# Reading a nanobody interface on a UPF0033 domain

Target, a UPF0033 domain-containing protein from Betaproteobacteria (possibly one domain of it): MQKGKAAPHPRPNAVLDIRGVSCPGPIVEAKKLLDAMQPGEVLQLISNCPGAPADVNAWVRTKSLELAAMHESARGEYEFYIRKK

Starting nanobody, a 114-residue VHH: DVQLQESGGGLVQAGGSLRLSCAASGSIDEFIMIGWWRQAPGKEREFVARIFRGGDIRLADSVKGRFTISIDSAENTLALQMNRLKPEDTAVYYCFAFLGDEYWGQGTQVTVSS

Folding the sequences together gives this model.
Amino acid sequence: MQKGKAAPHPRPNAVLDIRGVSCPGPIVEAKKLLDAMQPGEVLQLISNCPGAPADVNAWVRTKSLELAAMHESARGEYEFYIRKK
Amino acid sequence: DVQLQESGGGLVQAGGSLRLSCAASGSIDEFIMIGWWRQAPGKEREFVARIFRGGDIRLADSVKGRFTISIDSAENTLALQMNRLKPEDTAVYYCFAFLGDEYWGQGTQVTVSS
């Protein structure tokens, strides 16, 4: 039985797996879903576009969003945990 | 492309119950989010309840303990069971779904008389 820690992140309420979509597509799709979500909810965004880390970091600096965690789960594959404030 | 059709609205006395249904044209299990919003005359549309794919459920604080949201995959419908209704629950109730875009039903009127 595995007892080790996974990388810390909040529990997501919703998952958007958008691998295979070029930048900035993942941000566009994530924004649409987050607009329909409620304050305090967390989106797990999964993307493999090369610019995703920079784009997501720049995008979430608004007062309405928080990047609660980010992981590179495999080479070139990223998971972002974005909280709607 | 996605069509949502609400039913089950009507007039009910305070303290009563209603069950709303929403039929979807596509498989309801494909939506990333499906739920209910409502709008009273002269007010902005407000969140009531939703289910994310995977089963995560949220209800608005004003309806917790009184309303229950559920999916019937076999019937391909979303339901809202509304108990202990109050005049403040009077509104048009809209079925809402998200899959790449937002989809809204036409709405069903719920009127709660005192």

The site spans a target helix bearing E29, K32, L33, D35 and A36, and a neighbouring patch of loops and strands around N13, A14, M37, Q38 and E41. The binder meets the helix with I32 and M33 from CDR1 and F96, F98 and D101 from CDR3. It covers the patch with R50, F52, D56 and R58 from CDR2, helped by framework residue F47.

Numbering is sequential along each chain and follows no antibody scheme. All structures and outcomes here are computed, and none has been checked by experiment. Each design modifies the running best, initially the starting nanobody, and is compared with it.

## The helix and its neighbouring patch

Q: Is the nanobody a worse binder after R50K and F98E?

A: Yes, it is predicted to bind far worse. Binder R50 normally forms a salt bridge with target E41, while F98 rests against target K32 and L33. The variant has no reliable placement on the target. Glutamate probably suits the oily L33 surface poorly, but either substitution could be responsible.

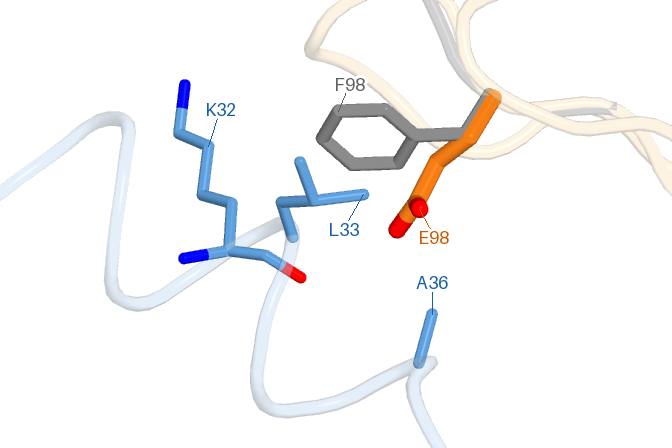
F98E is overlaid on the earlier pose near target K32, L33 and A36, with the old side chain gray, the new one orange and target residues blue. Each close-up shows one of several predicted models, with close polar atoms joined by dashes; only those that persist from model to model count as bonds in the text.

Q: Do I32T, R58Q and F98E leave affinity intact?

A: No, predicted affinity drops sharply. Binder I32 and F98 both cover target L33, and binder R58 touches target Q38, hydrogen-bonds to the P39 backbone and pairs with E41. No convincing complex emerges once they are replaced. Hydrophobic surface and positive charge go together here, so their costs cannot be separated.

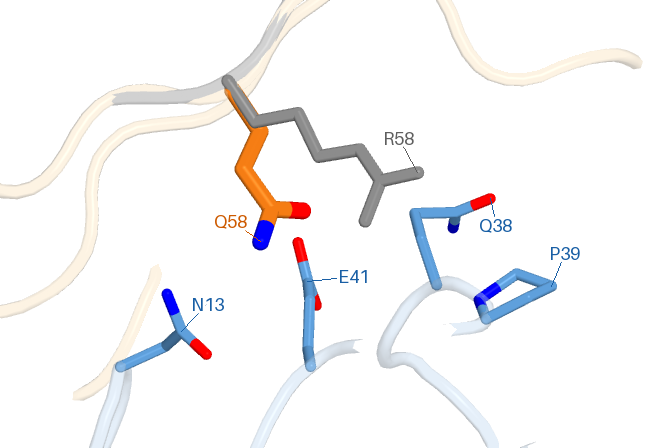
R58Q is overlaid on the earlier pose beside target N13, Q38, P39 and E41.

Q: With F98W, is binding tightened or loosened?

A: Tightened, according to the prediction, and this design becomes the running best. Tryptophan lies against target K32 and L33, just as phenylalanine does. Its broader ring may cover the leucine and the lysine's hydrocarbon stem more fully, though the unchanged partners leave the gain unexplained.

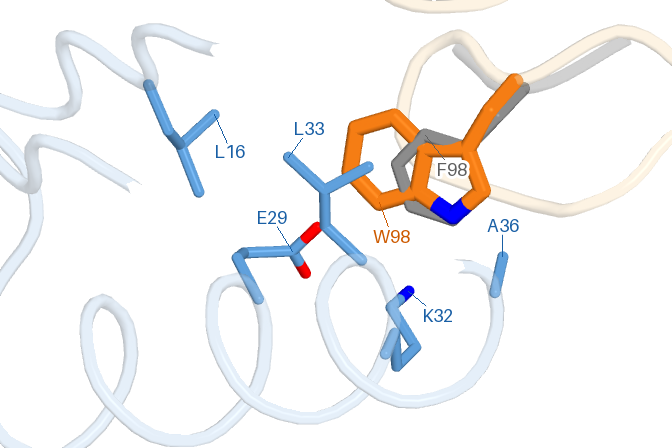
F98W is shown with target L16, E29, K32, L33 and A36.

Q: Do E30R, F31L and E102K leave binding unchanged?

A: No, predicted binding goes up, and all three join W98 in the running best. In CDR3, E102 only grazes target A36, whereas K102 forms a salt bridge with target D35. Binder positions 30 and 31 make no lasting contact before or after, and binder M33 loses touch with target M37. Swapping an acid for a base near D35 is the likeliest benefit, although it is not tested alone.

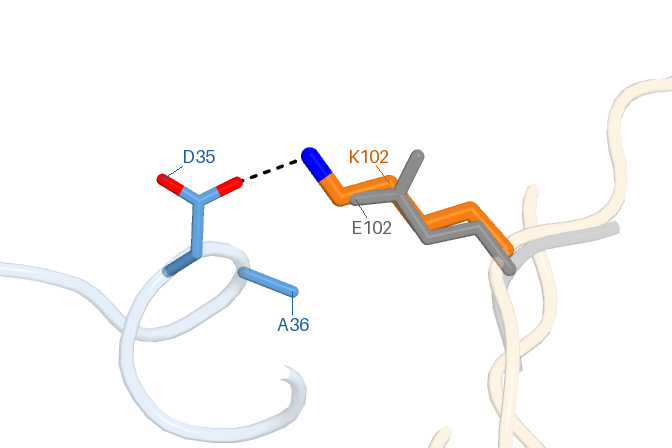
E102K is shown with target D35 and A36.

## CDR2 and the surface around target E41

Q: Would the R58V variant outcompete the running best for the target?

A: No, it would be expected to lose badly. Valine is short and nonpolar, so it can supply neither arginine's salt bridge to target E41 nor its hydrogen bond to the P39 backbone. The variant finds no dependable binding position, which suggests that R58 helps anchor CDR2.

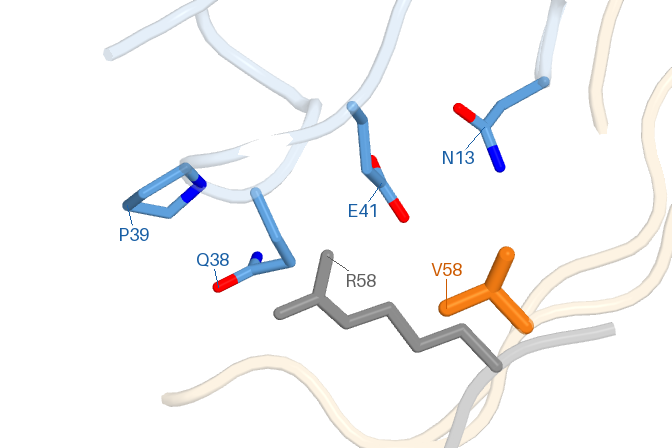
R58V is shown with target N13, Q38, P39 and E41.

Q: F52S would impair recognition of the target. True?

A: True, modelled recognition is severely impaired. The binder's phenylalanine spreads across target N13, A14, M37 and E41, while serine offers only a hydrogen bond to the N13 backbone. Binder M33 picks up target L33, but binder D56 now sits near the like-charged target E41. The new hydrogen bond appears to be poor compensation for a ring's worth of packing.

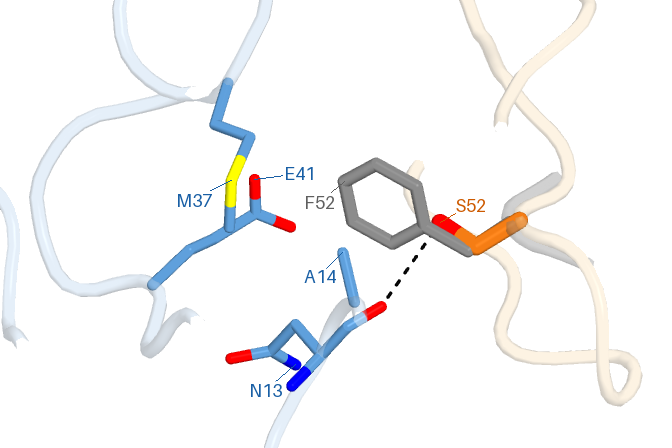
F52S is shown with target N13, A14, M37 and E41.

Q: Is the nanobody a worse binder after D56S than the running best is?

A: Yes, it is computed to bind much worse. In the running best, D56 sits against target N13, hydrogen-bonds to it and forms a salt bridge with target R11. With serine, the binding arrangement is uncertain. A hydroxyl can still hydrogen-bond, so aspartate's charge or reach probably matters.

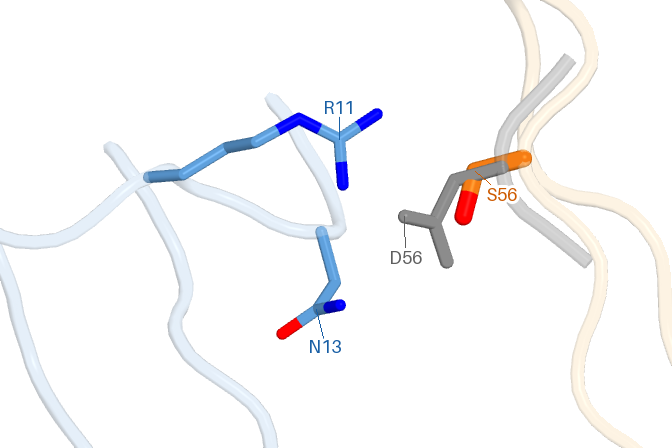
D56S is overlaid on the earlier pose beside target R11 and N13.

Q: Does affinity survive R50A, F52L and W98E?

A: No, predicted affinity falls steeply, and no credible complex is found. Alanine cannot pair with target E41, leucine lacks the flat ring that lies over target N13, A14 and M37, and glutamate would bring charge to target L33. Any of these could contribute.

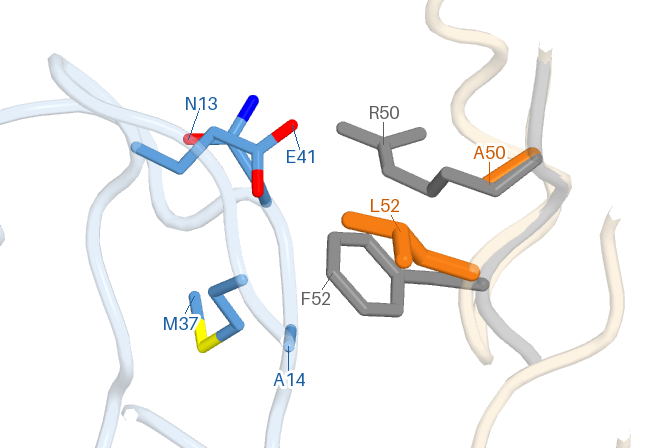
F52L and R50A are overlaid on the earlier pose beside target N13, A14, M37 and E41.

Q: With F52Y and W98F, is binding tightened or loosened?

A: Tightened, by the look of the prediction, and this becomes the running best. Binder Y52 keeps phenylalanine's packing and adds a hydrogen bond to target E41. The restored F98 touches target E29 as well as K32 and L33. Nearby, the backbone hydrogen bond of binder G100 switches from target K32 to E29, and binder D101 gains packing and a salt bridge with K32.

The tyrosine hydroxyl is an appealing explanation, but the CDR3 contacts change too, so neither substitution can take sole credit. Since tryptophan improves on phenylalanine in the starting nanobody, the better ring at 98 may depend on the rest of the binder.

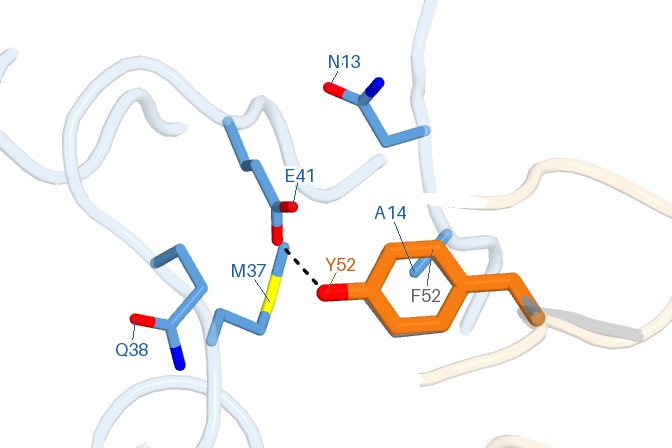
F52Y is shown with target N13, A14, M37, Q38 and E41.

## The loops facing target L33 and E29

Q: Does I32Q leave binding unchanged?

A: No, predicted binding goes down a long way. Binder I32 nestles against target L33, whereas glutamine merely brushes target L16. CDR3 also suffers: F98 and G100 lose their contacts with target E29, and D101 stops packing against target K32. The hydrophobic isoleucine may therefore help seat both loops on the helix.

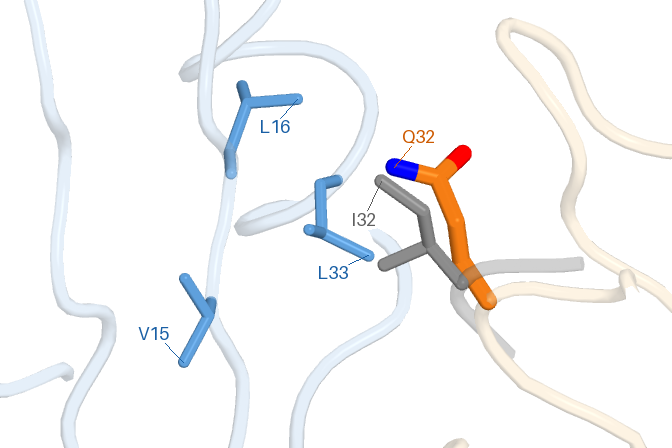
I32Q is shown with target V15, L16 and L33.

Q: Would a variant with Y52R and G100Y outcompete the running best?

A: No, it is predicted to lose by a wide margin, and its position on the target is unresolved. Arginine might seem a natural partner for target E41, but it gives up tyrosine's aromatic packing. Meanwhile, a bulky ring at binder position 100 could disturb the backbone's approach to target E29. Either could be the problem.

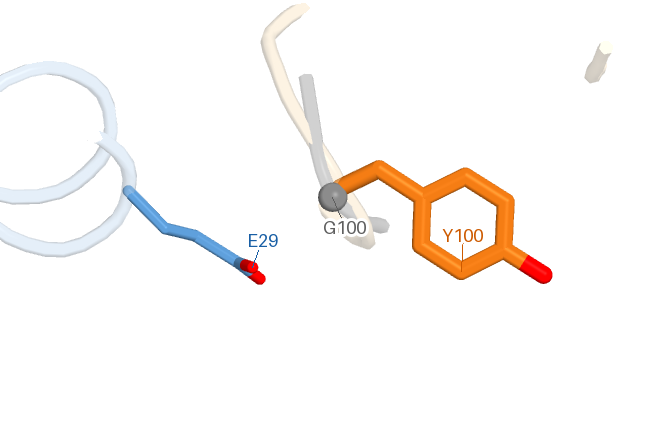
G100Y is overlaid on the earlier pose beside target E29.

Q: I32P and G100T would impair recognition. True?

A: True, predicted recognition is much poorer. Proline gives up isoleucine's contact with target L33 and finds no stable replacement. Threonine only skims target E29 and K32, without glycine's backbone hydrogen bond to E29. Binder M33 reaches target L33, but binder F98 loses E29. Both substitutions restrict the backbone, which may make the loops harder to fit to the helix.

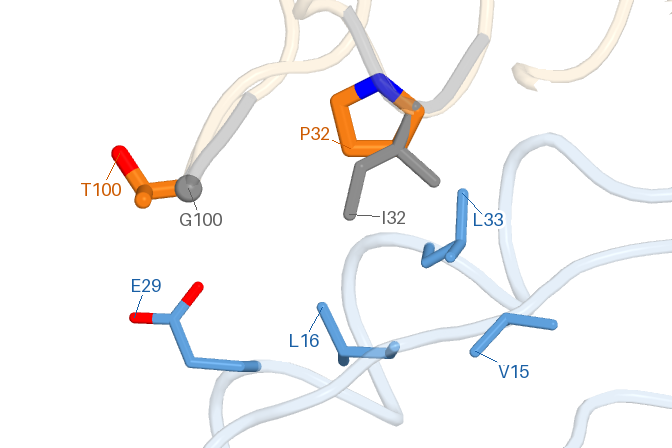
I32P and G100T are shown with target V15, L16, E29 and L33.

## The partners of target E41

Q: Does R50Y make a worse binder than the running best?

A: Yes, far worse in the prediction, with no trustworthy bound structure. Tyrosine can donate a hydrogen bond, but it lacks the charge behind the salt bridge from R50 to target E41, and its rigid ring may fit poorly. As a lone substitution, this is the clearest evidence that R50 matters.

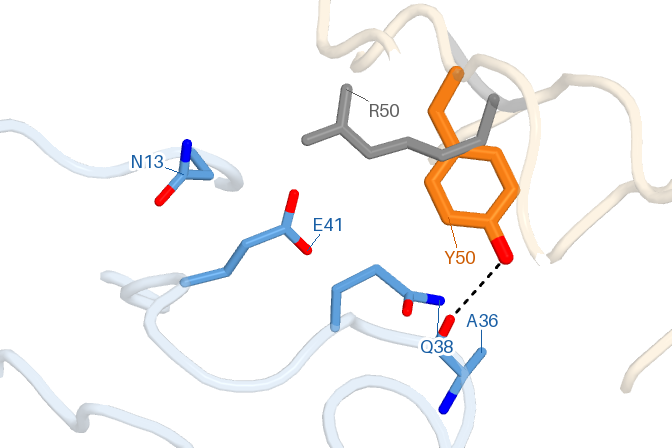
R50Y is shown with target N13, A36, Q38 and E41.

Q: Do Y52N and R58K leave affinity intact?

A: No, computed affinity drops. Binder N52 hydrogen-bonds to the target N13 backbone but loses tyrosine's packing and its bond to E41. Binder K58 still lies against target Q38 and E41, without arginine's salt bridge or its bond to the P39 backbone.

Elsewhere, binder D56 comes close to the like-charged target E41, binder F98 and G100 let go of target E29, and D101 loses its packing on target K32. Keeping a positive charge at 58 evidently does not guarantee the same interactions, though the cost cannot be divided between the substitutions.

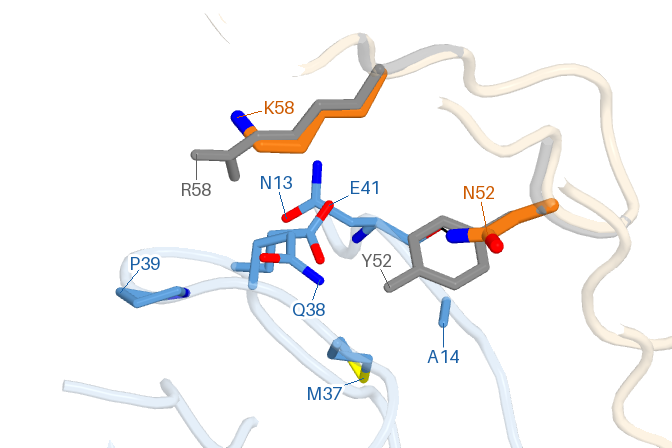
Y52N and R58K are shown with target N13, A14, M37, Q38, P39 and E41.

## Packing across the site

Q: With I32M and F98N, is binding tightened or loosened?

A: Greatly loosened, the prediction says. Both original side chains lean on target L33, with F98 also covering target E29 and K32, and the variant cannot be placed with confidence. Methionine remains hydrophobic, so the small, polar asparagine is the more obvious suspect, but this pair cannot establish that.

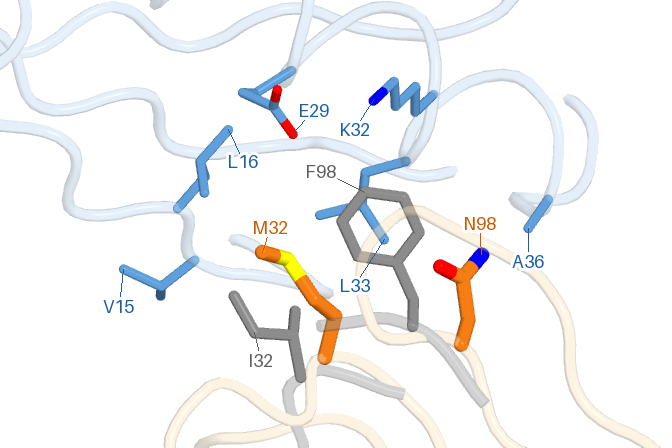
I32M and F98N are overlaid on the earlier pose beside target V15, L16, E29, K32, L33 and A36.

Q: Do R50I, F98Y and G100D leave binding unchanged?

A: No, modelled binding falls heavily, leaving no well-defined complex. Isoleucine cannot make arginine's salt bridge to target E41, and aspartate would put an acid where glycine's backbone bonds to acidic target E29. With those changes alongside it, we learn little about how tyrosine at 98 suits the helix.

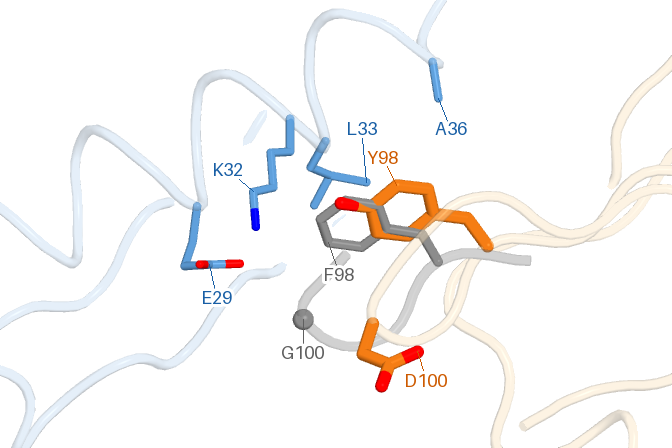
F98Y and G100D are overlaid on the earlier pose beside target E29, K32, L33 and A36.

Q: Would a variant with I32F, R50H and Y52F outcompete the running best?

A: No, it would be expected to trail far behind. Binder F32 meets target L16 instead of L33, H50 replaces the salt bridge to target E41 with a hydrogen bond, and F52 keeps its packing but loses the hydroxyl's bond to E41. The nanobody shifts, and its D56, R58 and F98 lose packing against target N13, Q38 and E29, respectively. Reasonable local contacts seem insufficient when the wider fit is disturbed.

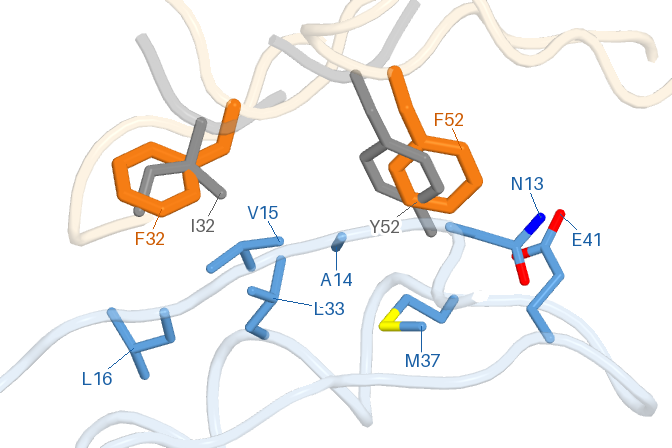
Y52F and I32F are shown with target N13, A14, V15, L16, L33, M37 and E41.

## The whole interface

The best design overall is the one produced by F52Y and W98F. It differs from the start by E30R, F31L, F52Y and E102K, and is predicted to bind far better, with a confidently modelled interface.

Final sequence: DVQLQESGGGLVQAGGSLRLSCAASGSIDRLIMIGWWRQAPGKEREFVARIYRGGDIRLADSVKGRFTISIDSAENTLALQMNRLKPEDTAVYYCFAFLGDKYWGQGTQVTVSS

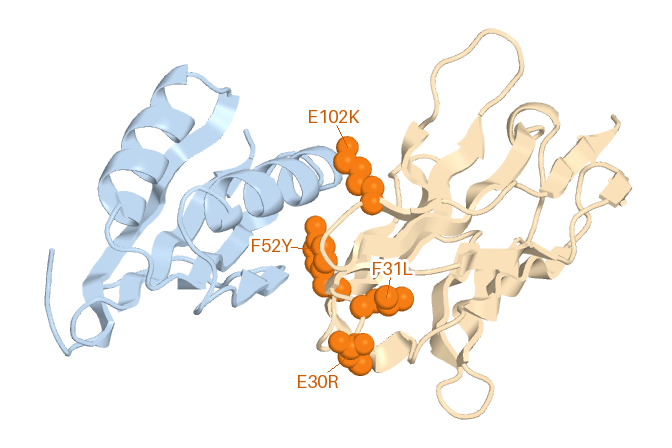
The final complex is shown with the target pale blue, the binder pale orange and the side chains that differ from the start as orange spheres.

Around target E41, the predictions favor arginines at binder positions 50 and 58, with an aromatic ring at 52. Tyrosine there both packs and hydrogen-bonds. They also favor keeping binder D56 against target N13. The lone substitutions R50Y, R58V, F52S and D56S each carry a large predicted cost.

On the helix, they favor isoleucine at binder position 32 and phenylalanine or tryptophan at 98, covering target L33. The best design surrounds that hydrophobic contact with polar ones: the G100 backbone to target E29, D101 to target K32 and K102 to target D35. Support for these is less direct, because positions 100 and 102 change only in combinations and 101 is never varied.

The predictions argue against removing the charges in CDR2, shrinking the ring at 52 or putting polar side chains against target L33, and, more tentatively, against replacing the glycine that lets CDR3 approach target E29.